# Editing an antibody Fv against a CHC2 zinc finger protein

A lysine flanked by glycines marked the site on this target, a CHC2 zinc finger domain-containing protein from Bacteroidaceae. Both chains of the starting antibody Fv met at that lysine. All structures were computed, and every effect on binding was judged from a predicted interface rather than measured.

Target sequence, possibly a single domain: MNIETAKQINLADYLHSLGYSPVKQQGINLWYKSPLREETEASFKVNTERNQWYDFGLGKGGGIIELAAHLYATDHVPYLLERIAEQTPHVHPVSFFYGTHALPISIC

Starting design: VH: EVKLVESGGGLVQPGGSRKLSCAASGFTFSDYWMAWVRQAPGKGPEWVAFILDYGDDAYYADTVTGRFTISRENAKNTLYLEMSSLRSEDTAMYYCARDKKDGYDLNALDYWGQGTSVTVSS VL: DVVMTQTPLSLPVSLGDQASISCRSSQSLEYRFLPADLHWYLQKPGQSPKLLIYKASNRDSGVPDRFSGSGSGTDFTLKISRVEAEDLGVYFCSQTRTGSYTFGGGTKLEIK

Predicted starting complex, target first:
């Protein structure tokens, strides 16, 4: 797996493979309880159009490689790509999507 | 040369409203996150609000939540702060500032405007 | 809420002296493999703040090498190896570890 292939992996699908589900949806945005810290209110957002996340409680964001870097606490990209590949064995250059169905919506 | 120029300050009565503007130049405005920071006389700076580069996400200090709205017009290189229900404790110099940004991570404020003064007094 | 405490409040110096300013946070500003989210600013009289040091130890562009930042966890220091007249003013630390900007109360560097 290379950087370009990894960036095409849908973030919501990746998070689902790790056991995380959104708690609400607002348009193209999915909100999660952060996978990077303990919190009671969802402040971790995935923008499904840009395939990017931002954690408002940390002031940090990025794509799938940056998310993996935070999850595995390292910036060693070859290691991160291997971990992503292990958790997404059917990665294709053609986009897949998952978790685009409506979830319980809270007032924005 | 990066420039940030605030305007729209002045004297306002308690409970009043004011809209501040910040004109940005010398950089690609739509690539940067922007903030409003205020400073009361003789005090340290106090962050007010910040907005991501797309303008779809904003975050506010507890002291202003529900009363202030940050927004941006990337096509006009302009940042805004709409202030309502103003109180005497909102009296300060208001600065427009650019986050240095580290990829997609919040960083330090590397450029500040010269500020516009807001005075809330009866 | 993160509390940022600076000491001293006022630091009288002679030109050419070394100066040292302390900043303490109520919680760790470190996050995993990343540098600490601690930054330093100088506000000269009648001016807006200017960034000096970001991420604990990185000098911003154009900042003289007589300025250095150090520290970890909750304790941070800004050092000026030889104070010049242009260095006088109020120094602020700030943190961004919690997704917002929190500033210290400031340290005034002034002539004895």
């Amino acid at each position: 797996m290379n950087i370009e292939t990894a960036k095409q992996i849908n973030l919501a699908d990746y998070l689902h493979s790790l056991g995380y589900s959104p708690v609400k949806q607002q348009g193209i945005n999915l909100w999660y309880k952060s996978p990077l810290r303990e919190e009671t209110e969802a402040s971790f957002k995935v923008n499904t159009e840009r395939n990017q996340w931002y954690d408002f409680g940390l002031g940090k964001g990025g794509g799938i490689i940056e998310l993996a870097a935070h999850l595995y606490a390292t910036d060693h990209v070859p290691y991160l790509l291997e971990r992503i590949a292990e958790q997404t064995p059917h990665v294709h250059p053609v986009s897949f999507f998952y978790g685009t169905h409506a979830l319980p919506i809270s007032i924005c | 040369e990066v420039k940030l120029v605030e305007s729209g300050g002045g004297l306002v009565q308690p409970g009043g409203s004011r809209k501040l503007s910040c004109a940005a130049s010398g950089f690609t405005f739509s690539d940067y996150w922007m903030a409003w920071v205020r400073q009361a006389p003789g005090k340290g700076p106090e962050w007010v609000a910040f907005i991501l580069d797309y303008g779809d996400d904003a975050y506010y200090a507890d002291t202003v939540t529900g009363r202030f709205t940050i927004s941006r017009e990337n096509a006009k290189n302009t940042l805004y702060l709409e202030m309502s229900s103003l109180r005497s404790e909102d009296t300060a110099m208001y600065y427009c500032a650019r986050d240095k940004k580290d990829g997609y991570d919040l960083n330090a404020l590397d450029y500040w405007g010269q500020g516009t003064s807001v005075t809330v007094s009866s | 809420d993160v509390v940022m405490t600076q000491t001293p409040l006022s630091l009288p110096v002679s030109l050419g002296d070394q100066a040292s300013i302390s900043c303490r946070s109520s919680q760790s500003l470190e996050y995993r493999f990343l540098p600490a989210d601690l930054h330093w600013y100088l506000q000269k009289p009648g001016q807006s703040p200017k960034l000096l040091i970001y991420k604990a130890s990185n000098r911003d562009s154009g900042v003289p090498d007589r300025f250095s930042g150090s520290g970890s966890g909750t304790d941070f220091t800004l050092k000026i190896s030889r104070v010049e007249a242009e260095d006088l003013g109020v120094y602020f630390c700030s943190q961004t570890r919690t997704g917002s900007y929190t500033f210290g109360g400031g340290t005034k560097l002034e002539i004895k």

Residues were numbered sequentially along each chain, not by an antibody convention. Initially, CDR-H3 formed backbone hydrogen bonds with target Gly59 and Gly61, on either side of Lys60. CDR-H1 and CDR-H2 covered target Tyr54 and Phe56, while CDR-L1 reached the region around target His70. Each variant was made from, and compared with, the best design so far, called the incumbent.

## VL p.Phe33Leu

Predicted affinity fell with VL p.Phe33Leu. The phenylalanine had rested against target Ala69, Ala73, Thr74 and Asp75, whereas leucine found no lasting contact. Neighbouring VL Arg32 also lost its hydrogen bond to the backbone of target Leu36. A broad ring probably covered this patch better than a branched chain.

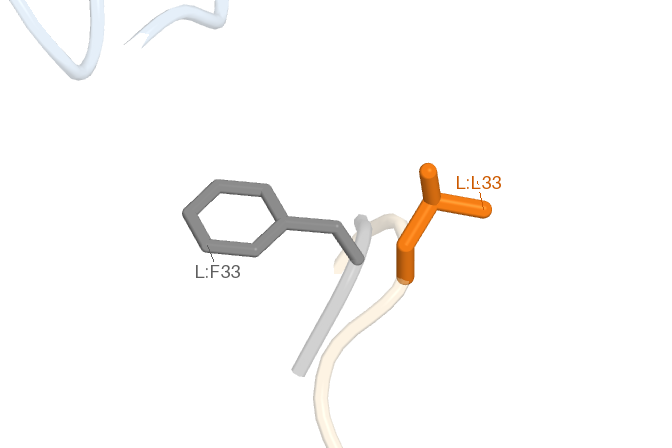
VL p.Phe33Leu is shown with the old binder laid onto the new pose, old side chain gray and new orange; target residues, blue elsewhere, are too distant to be drawn. In every panel, a dashed line is a polar contact in that particular model; the text follows the consensus of the predictions, so the two can differ.

## VL p.Gly99Val

VL p.Gly99Val brought a predicted loss. This CDR-L3 glycine had only grazed target residues Phe56 to Gly59. Valine settled against Phe56, Gly57 and Leu58, but VH Leu52 parted from target Tyr54, and VL Tyr31 from target Lys60. The added bulk may have displaced more useful contacts.

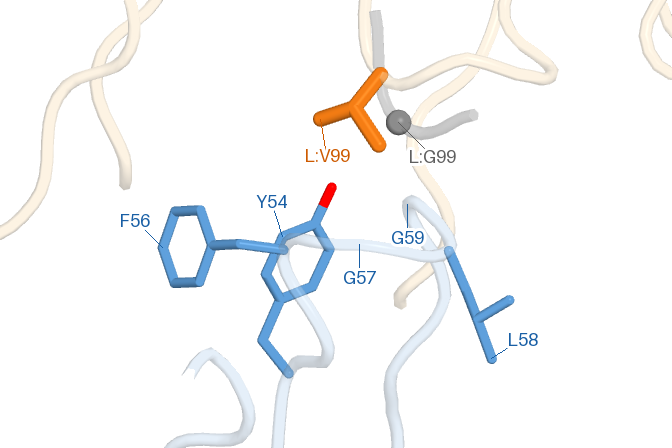
VL p.Gly99Val is shown with target Tyr54 and Phe56 to Gly59.

## VH p.Tyr54Thr/p.Tyr104Gln/p.Leu106Asp and VL p.Gly99Thr

These four edits sharply reduced predicted binding. VH Tyr54 had contacted target Arg50, while VH Tyr104 and Leu106 had paired with the target backbone at Gly61 and Gly59, and VL Gly99 had lain near target Gly57. The variant could not be placed reliably, so no single edit could be blamed.

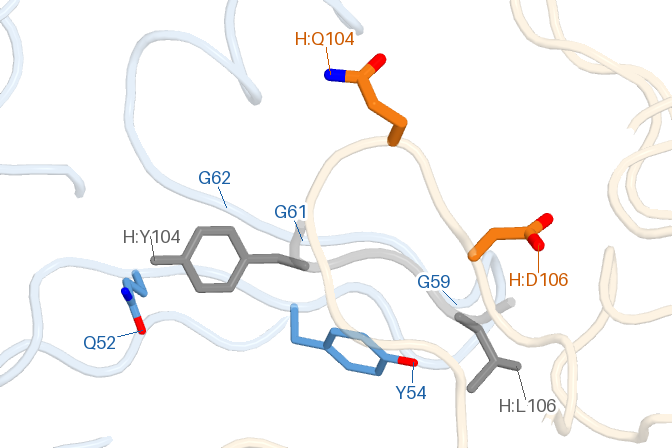
VH p.Tyr104Gln/p.Leu106Asp is laid onto the earlier pose beside target Gln52, Tyr54, Gly59, Gly61 and Gly62.

## VH p.Tyr54Trp and VL p.Tyr31Asn

This pair underperformed by a wide margin in silico. It enlarged the VH ring beside target Arg50 and removed the VL ring that had lain against target Leu58, Lys60 and His70. Asparagine was perhaps too small to span those residues, but without a dependable pose the cause remained open.

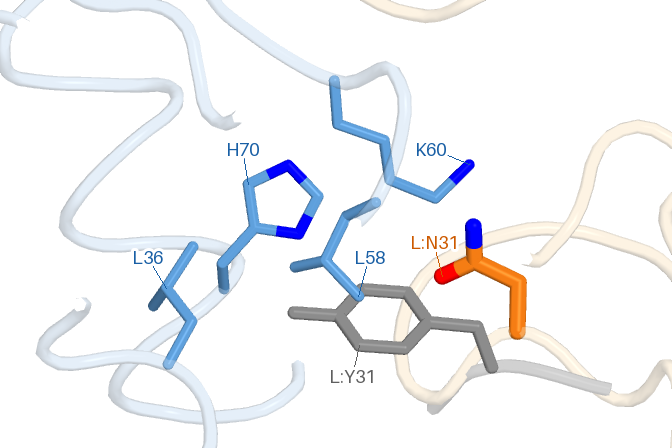
VL p.Tyr31Asn is laid onto the earlier pose beside target Leu36, Leu58, Lys60 and His70.

## VH p.Tyr54Ser/p.Tyr104Val and VL p.Tyr31Ala/p.Thr96Ile

Together, these edits were predicted to diminish binding greatly. They removed the tyrosines facing target Arg50, Gln52 and His70, and changed a threonine that had skimmed target Leu58. No trustworthy arrangement emerged, plausibly because so much aromatic surface disappeared at once.

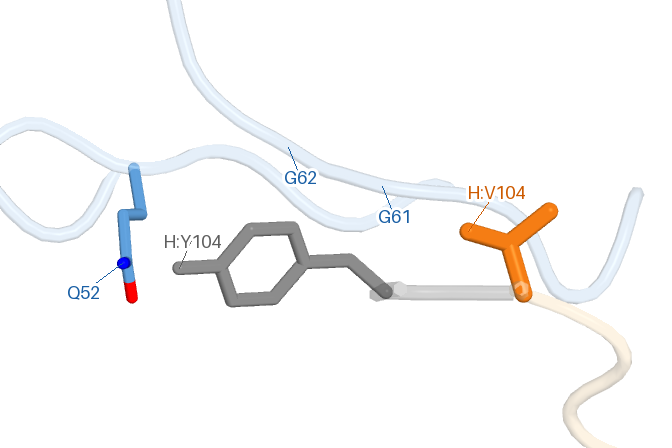
VH p.Tyr104Val is laid onto the earlier pose beside target Gln52, Gly61 and Gly62.

## VH p.Phe50His and VL p.Leu34Phe

Predicted affinity rose with this pair, and both edits were carried forward. VL Leu34 had contacted target Lys60, and the larger phenylalanine reached His70 as well. VH residue 50 only brushed target Tyr54 in either form. Target Lys60 exchanged its salt bridge with VL Asp37 for one with VH Asp105. The contacts pointed to the new VL ring as the likelier contributor, although its effect was not isolated.

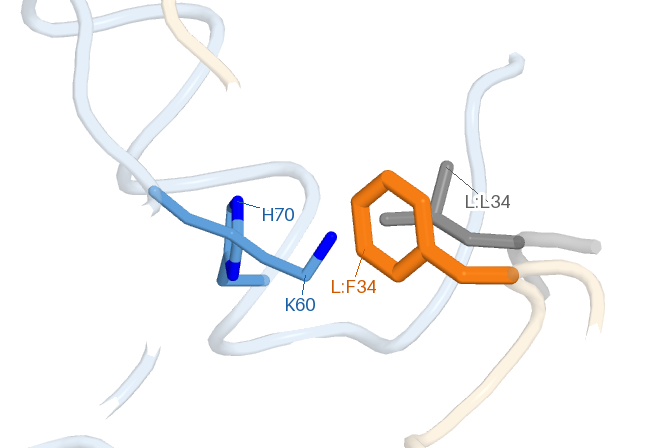
VL p.Leu34Phe is shown with target Lys60 and His70.

## VL p.Arg32Ile

A large predicted loss followed VL p.Arg32Ile. Arginine had hydrogen-bonded to the target backbone at Leu36 and His70 and leaned on His70 and Ala73. An isoleucine side chain cannot form such bonds, which may have mattered in this background, but the variant's position was too uncertain to interpret.

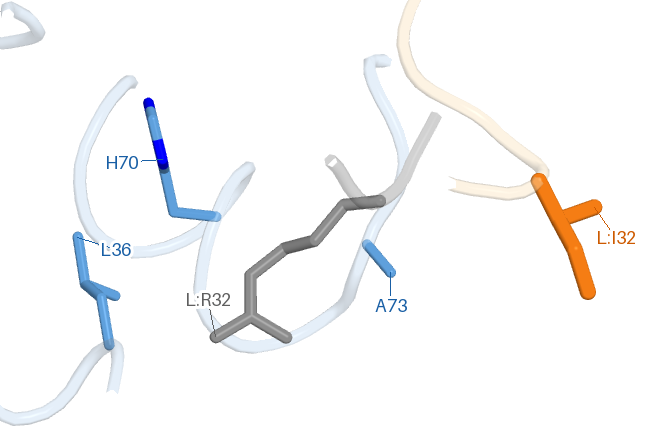
VL p.Arg32Ile is laid onto the earlier pose beside target Leu36, His70 and Ala73.

## VH p.Trp33Phe

VH p.Trp33Phe outperformed the incumbent in silico and was retained. The CDR-H1 tryptophan had lain against target Tyr54, yet the smaller phenylalanine held no consistent contact. The contacts did not explain the gain.

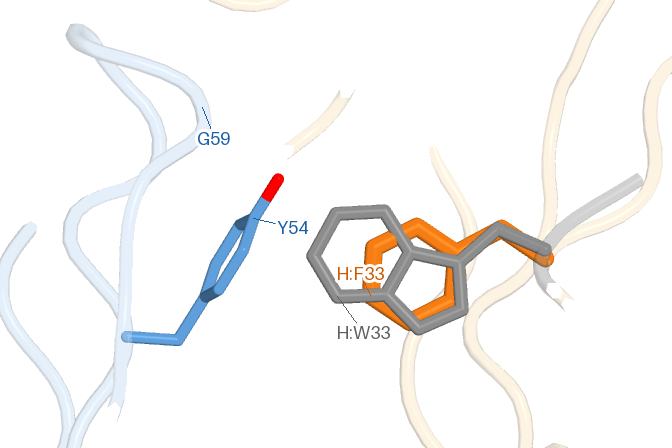
VH p.Trp33Phe is shown with target Tyr54 and Gly59.

## VH p.Tyr54Asp and VL p.Phe33Leu/p.Pro35Asp/p.Arg97Gly

Predicted binding was reduced in this variant. VH Asp54 formed a salt bridge with target Arg50, but VH Asp56 lost its own to the same arginine. VL Leu33 merely grazed target Ala73, while contacts at VL positions 35 and 97 stayed absent or marginal. Target Lys60 also lost its bridge to VH Asp105 and its packing with VL Phe34. The result was consistent with the earlier cost of removing VL Phe33.

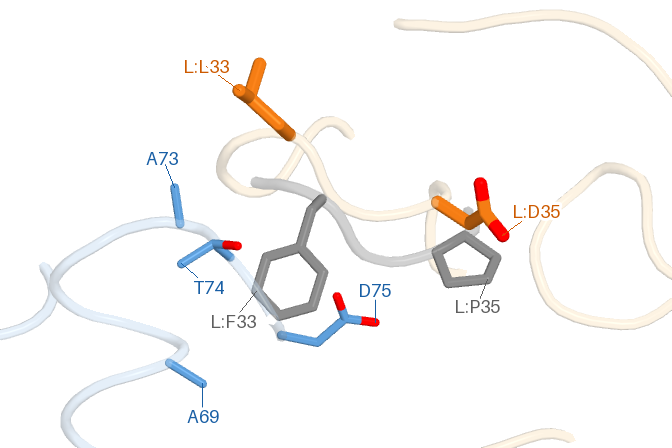
VL p.Phe33Leu/p.Pro35Asp is shown with target Ala69, Ala73, Thr74 and Asp75.

## VH p.Leu106Ser and VL p.Gly99Ser

With these two serines, predicted affinity fell steeply. VH Leu106 had both packed against and hydrogen-bonded to target Gly59, which VL Gly99 also approached. Serine could in principle keep the backbone bond, so lost nonpolar packing or crowding seemed more plausible, although no reliable pose supported either explanation.

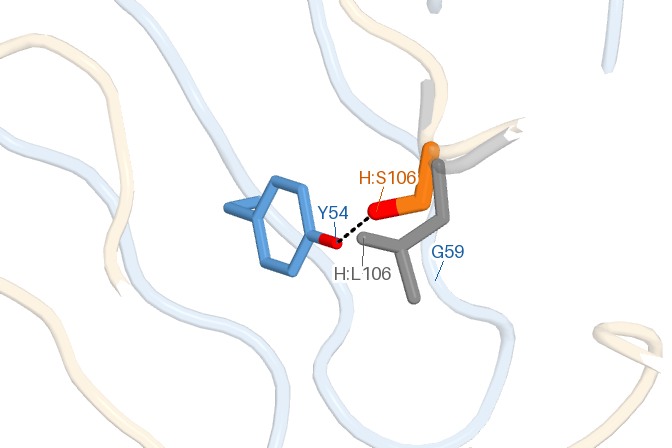
VH p.Leu106Ser is shown with target Tyr54 and Gly59.

## VH p.Asp99Asn/p.Lys101Asp and VL p.Phe34Leu/p.Thr98Gly

This combination underperformed in silico. Neither VH position engaged the target steadily before or after, and VL position 98 remained peripheral. Returning VL Phe34 to leucine left only glancing contact with target Lys60 and His70, and VH Asp105 lost its salt bridge to Lys60. A looser hold around the lysine was a likely cause.

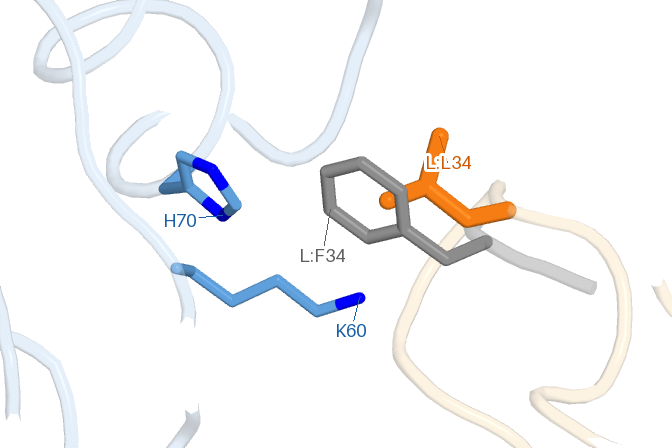
VL p.Phe34Leu is shown with target Lys60 and His70.

## VL p.Tyr31Phe/p.Phe34Tyr

VL p.Tyr31Phe/p.Phe34Tyr was predicted to diminish binding. In effect, a hydroxyl moved between rings. VL residue 31 lost its hydrogen bond and packing with target His70, while VL Tyr34 gained a hydrogen bond to His70 but left target Lys60. The two rings were apparently not interchangeable.

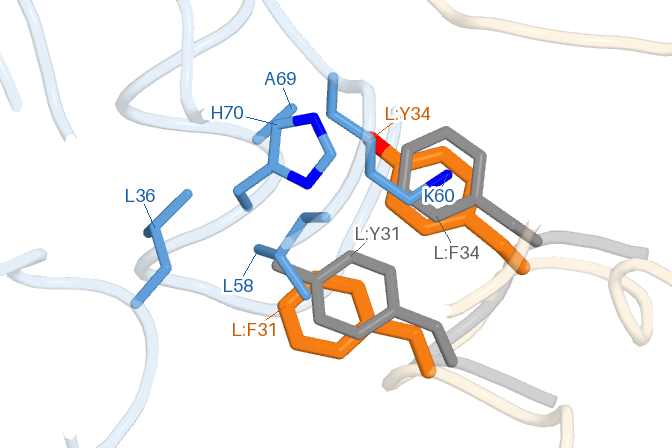
VL p.Tyr31Phe/p.Phe34Tyr is shown with target Leu36, Leu58, Lys60, Ala69 and His70.

## VH p.Asp57Met/p.Tyr59Ile

These CDR-H2 edits produced a predicted loss. Methionine traded the aspartate's salt bridge with target Lys45 for packing against Trp31, Lys45 and Phe56. Isoleucine kept the tyrosine's contact with target Phe56 but not with Tyr54. Meanwhile, VH Asp56 switched its salt bridge from target Arg50 to Lys45. The new nonpolar contacts seemingly did not repay what was surrendered.

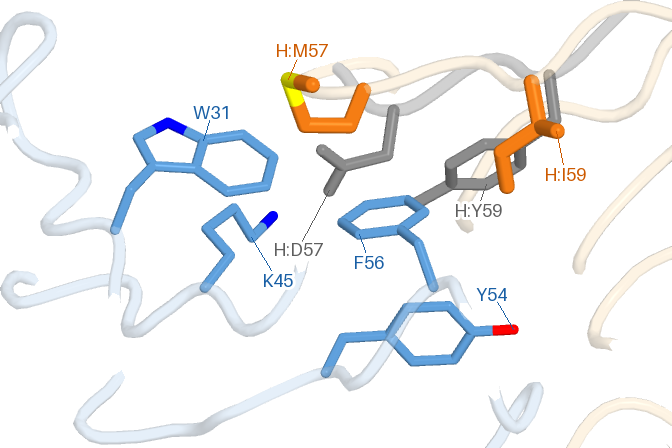
VH p.Asp57Met/p.Tyr59Ile is shown with target Trp31, Lys45, Tyr54 and Phe56.

## VH p.His50Phe/p.Asp99Asn/p.Asp105Asn and VL p.Arg32Ile

Predicted binding was improved, and this variant became the incumbent. Unlike histidine, the restored VH Phe50 pressed against target Tyr54 and Phe56, which also gained contact with VH Phe33 and Leu52, respectively. VH Asn105 gave up the salt bridge to target Lys60 but kept its packing there and its hydrogen bond to the Gly61 backbone. VH residue 99 still made no regular contact. VH Asp53 replaced Asp56 as the partner of target Arg50, and VH Asp57 lost its bridge to target Lys45.

VL Ile32 contacted target Ala73 and lacked the arginine's hydrogen bonds. Because this edit had been very costly alone in an earlier background, the fuller aromatic cluster may have compensated, but no edit could be credited individually.

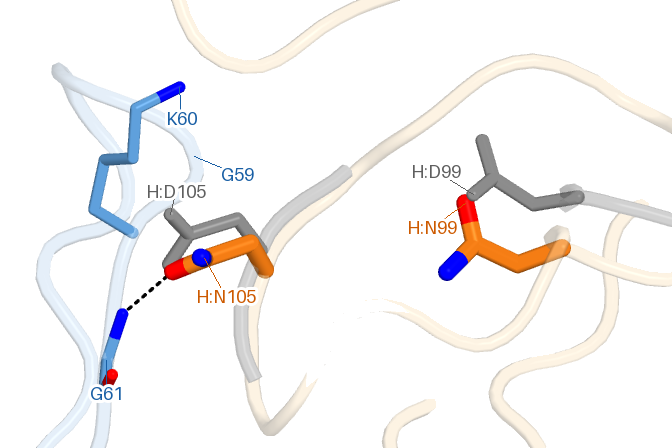
VH p.Asp99Asn/p.Asp105Asn is shown with target Gly59, Lys60 and Gly61.

## VH p.Phe33Trp/p.Phe50Leu/p.Tyr59Glu and VL p.Phe33Leu

Predicted affinity fell with these four edits. VH Trp33 and Glu59 preserved contact with target Tyr54 and Phe56, respectively, but VH Leu50 lost Phe56 and scarcely reached Tyr54. VL Leu33 kept most of its patch this time, missing only target Asp75. VH Tyr54 also separated from target Ile28 and Glu49. Replacing rings with leucines may have weakened both sides of the interface.

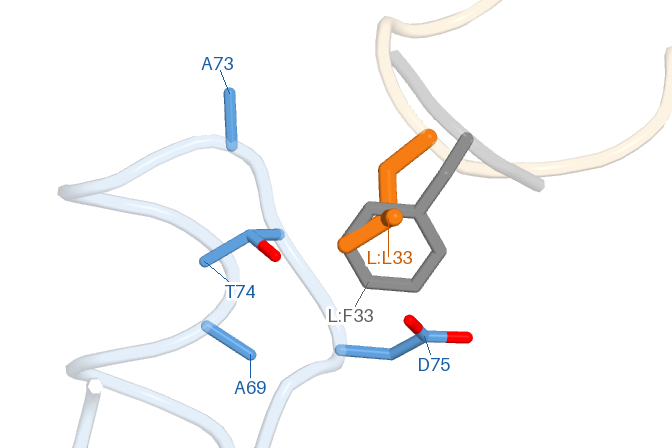
VL p.Phe33Leu is shown with target Ala69, Ala73, Thr74 and Asp75.

## The accumulated edits

The best design carried VH p.Trp33Phe/p.Asp99Asn/p.Asp105Asn and VL p.Arg32Ile/p.Leu34Phe, with VH position 50 back at its original phenylalanine. It far outperformed the starting design in silico, and its interface was predicted with confidence.

Final design: VH: EVKLVESGGGLVQPGGSRKLSCAASGFTFSDYFMAWVRQAPGKGPEWVAFILDYGDDAYYADTVTGRFTISRENAKNTLYLEMSSLRSEDTAMYYCARNKKDGYNLNALDYWGQGTSVTVSS VL: DVVMTQTPLSLPVSLGDQASISCRSSQSLEYIFFPADLHWYLQKPGQSPKLLIYKASNRDSGVPDRFSGSGSGTDFTLKISRVEAEDLGVYFCSQTRTGSYTFGGGTKLEIK

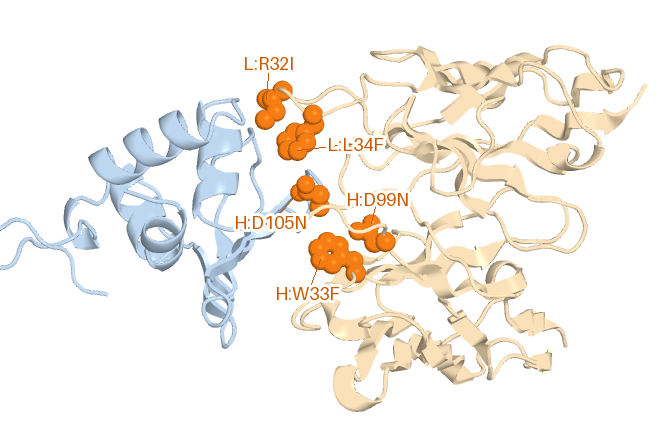
The whole final complex is shown with the target pale blue, the binder pale orange and side chains differing from the start as orange spheres.

## What the predictions favoured

The predictions favoured aromatic packing on both sides of a backbone pairing. In VL, this meant Tyr31 and Phe34 against target Lys60 and His70, and Phe33 over target Ala69 and Ala73 to Asp75. In VH, Phe33, Phe50, Leu52 and Tyr59 covered target Tyr54 and Phe56, while Tyr54 lay against target Arg50. Between these groups, VH Tyr104, Asn105 and Leu106 held the target backbone around Lys60. Acidic side chains met the target's basic residues, with VH Asp53 at Arg50, VH Asp56 at Lys45 and VL Asp37 at Lys60, although partners shifted and VH position 105 tolerated a neutral amide.

The clearest changes to avoid were leucine at VL position 33 and valine at VL position 99, where every replacement of glycine accompanied a predicted loss. Replacing VH Tyr54, Tyr59, Tyr104 or Leu106, or VL Tyr31, was also disfavoured, though only in combinations. Isoleucine at VL position 32 was tolerated only alongside other edits, so its predicted cost in one background did not settle its place in another.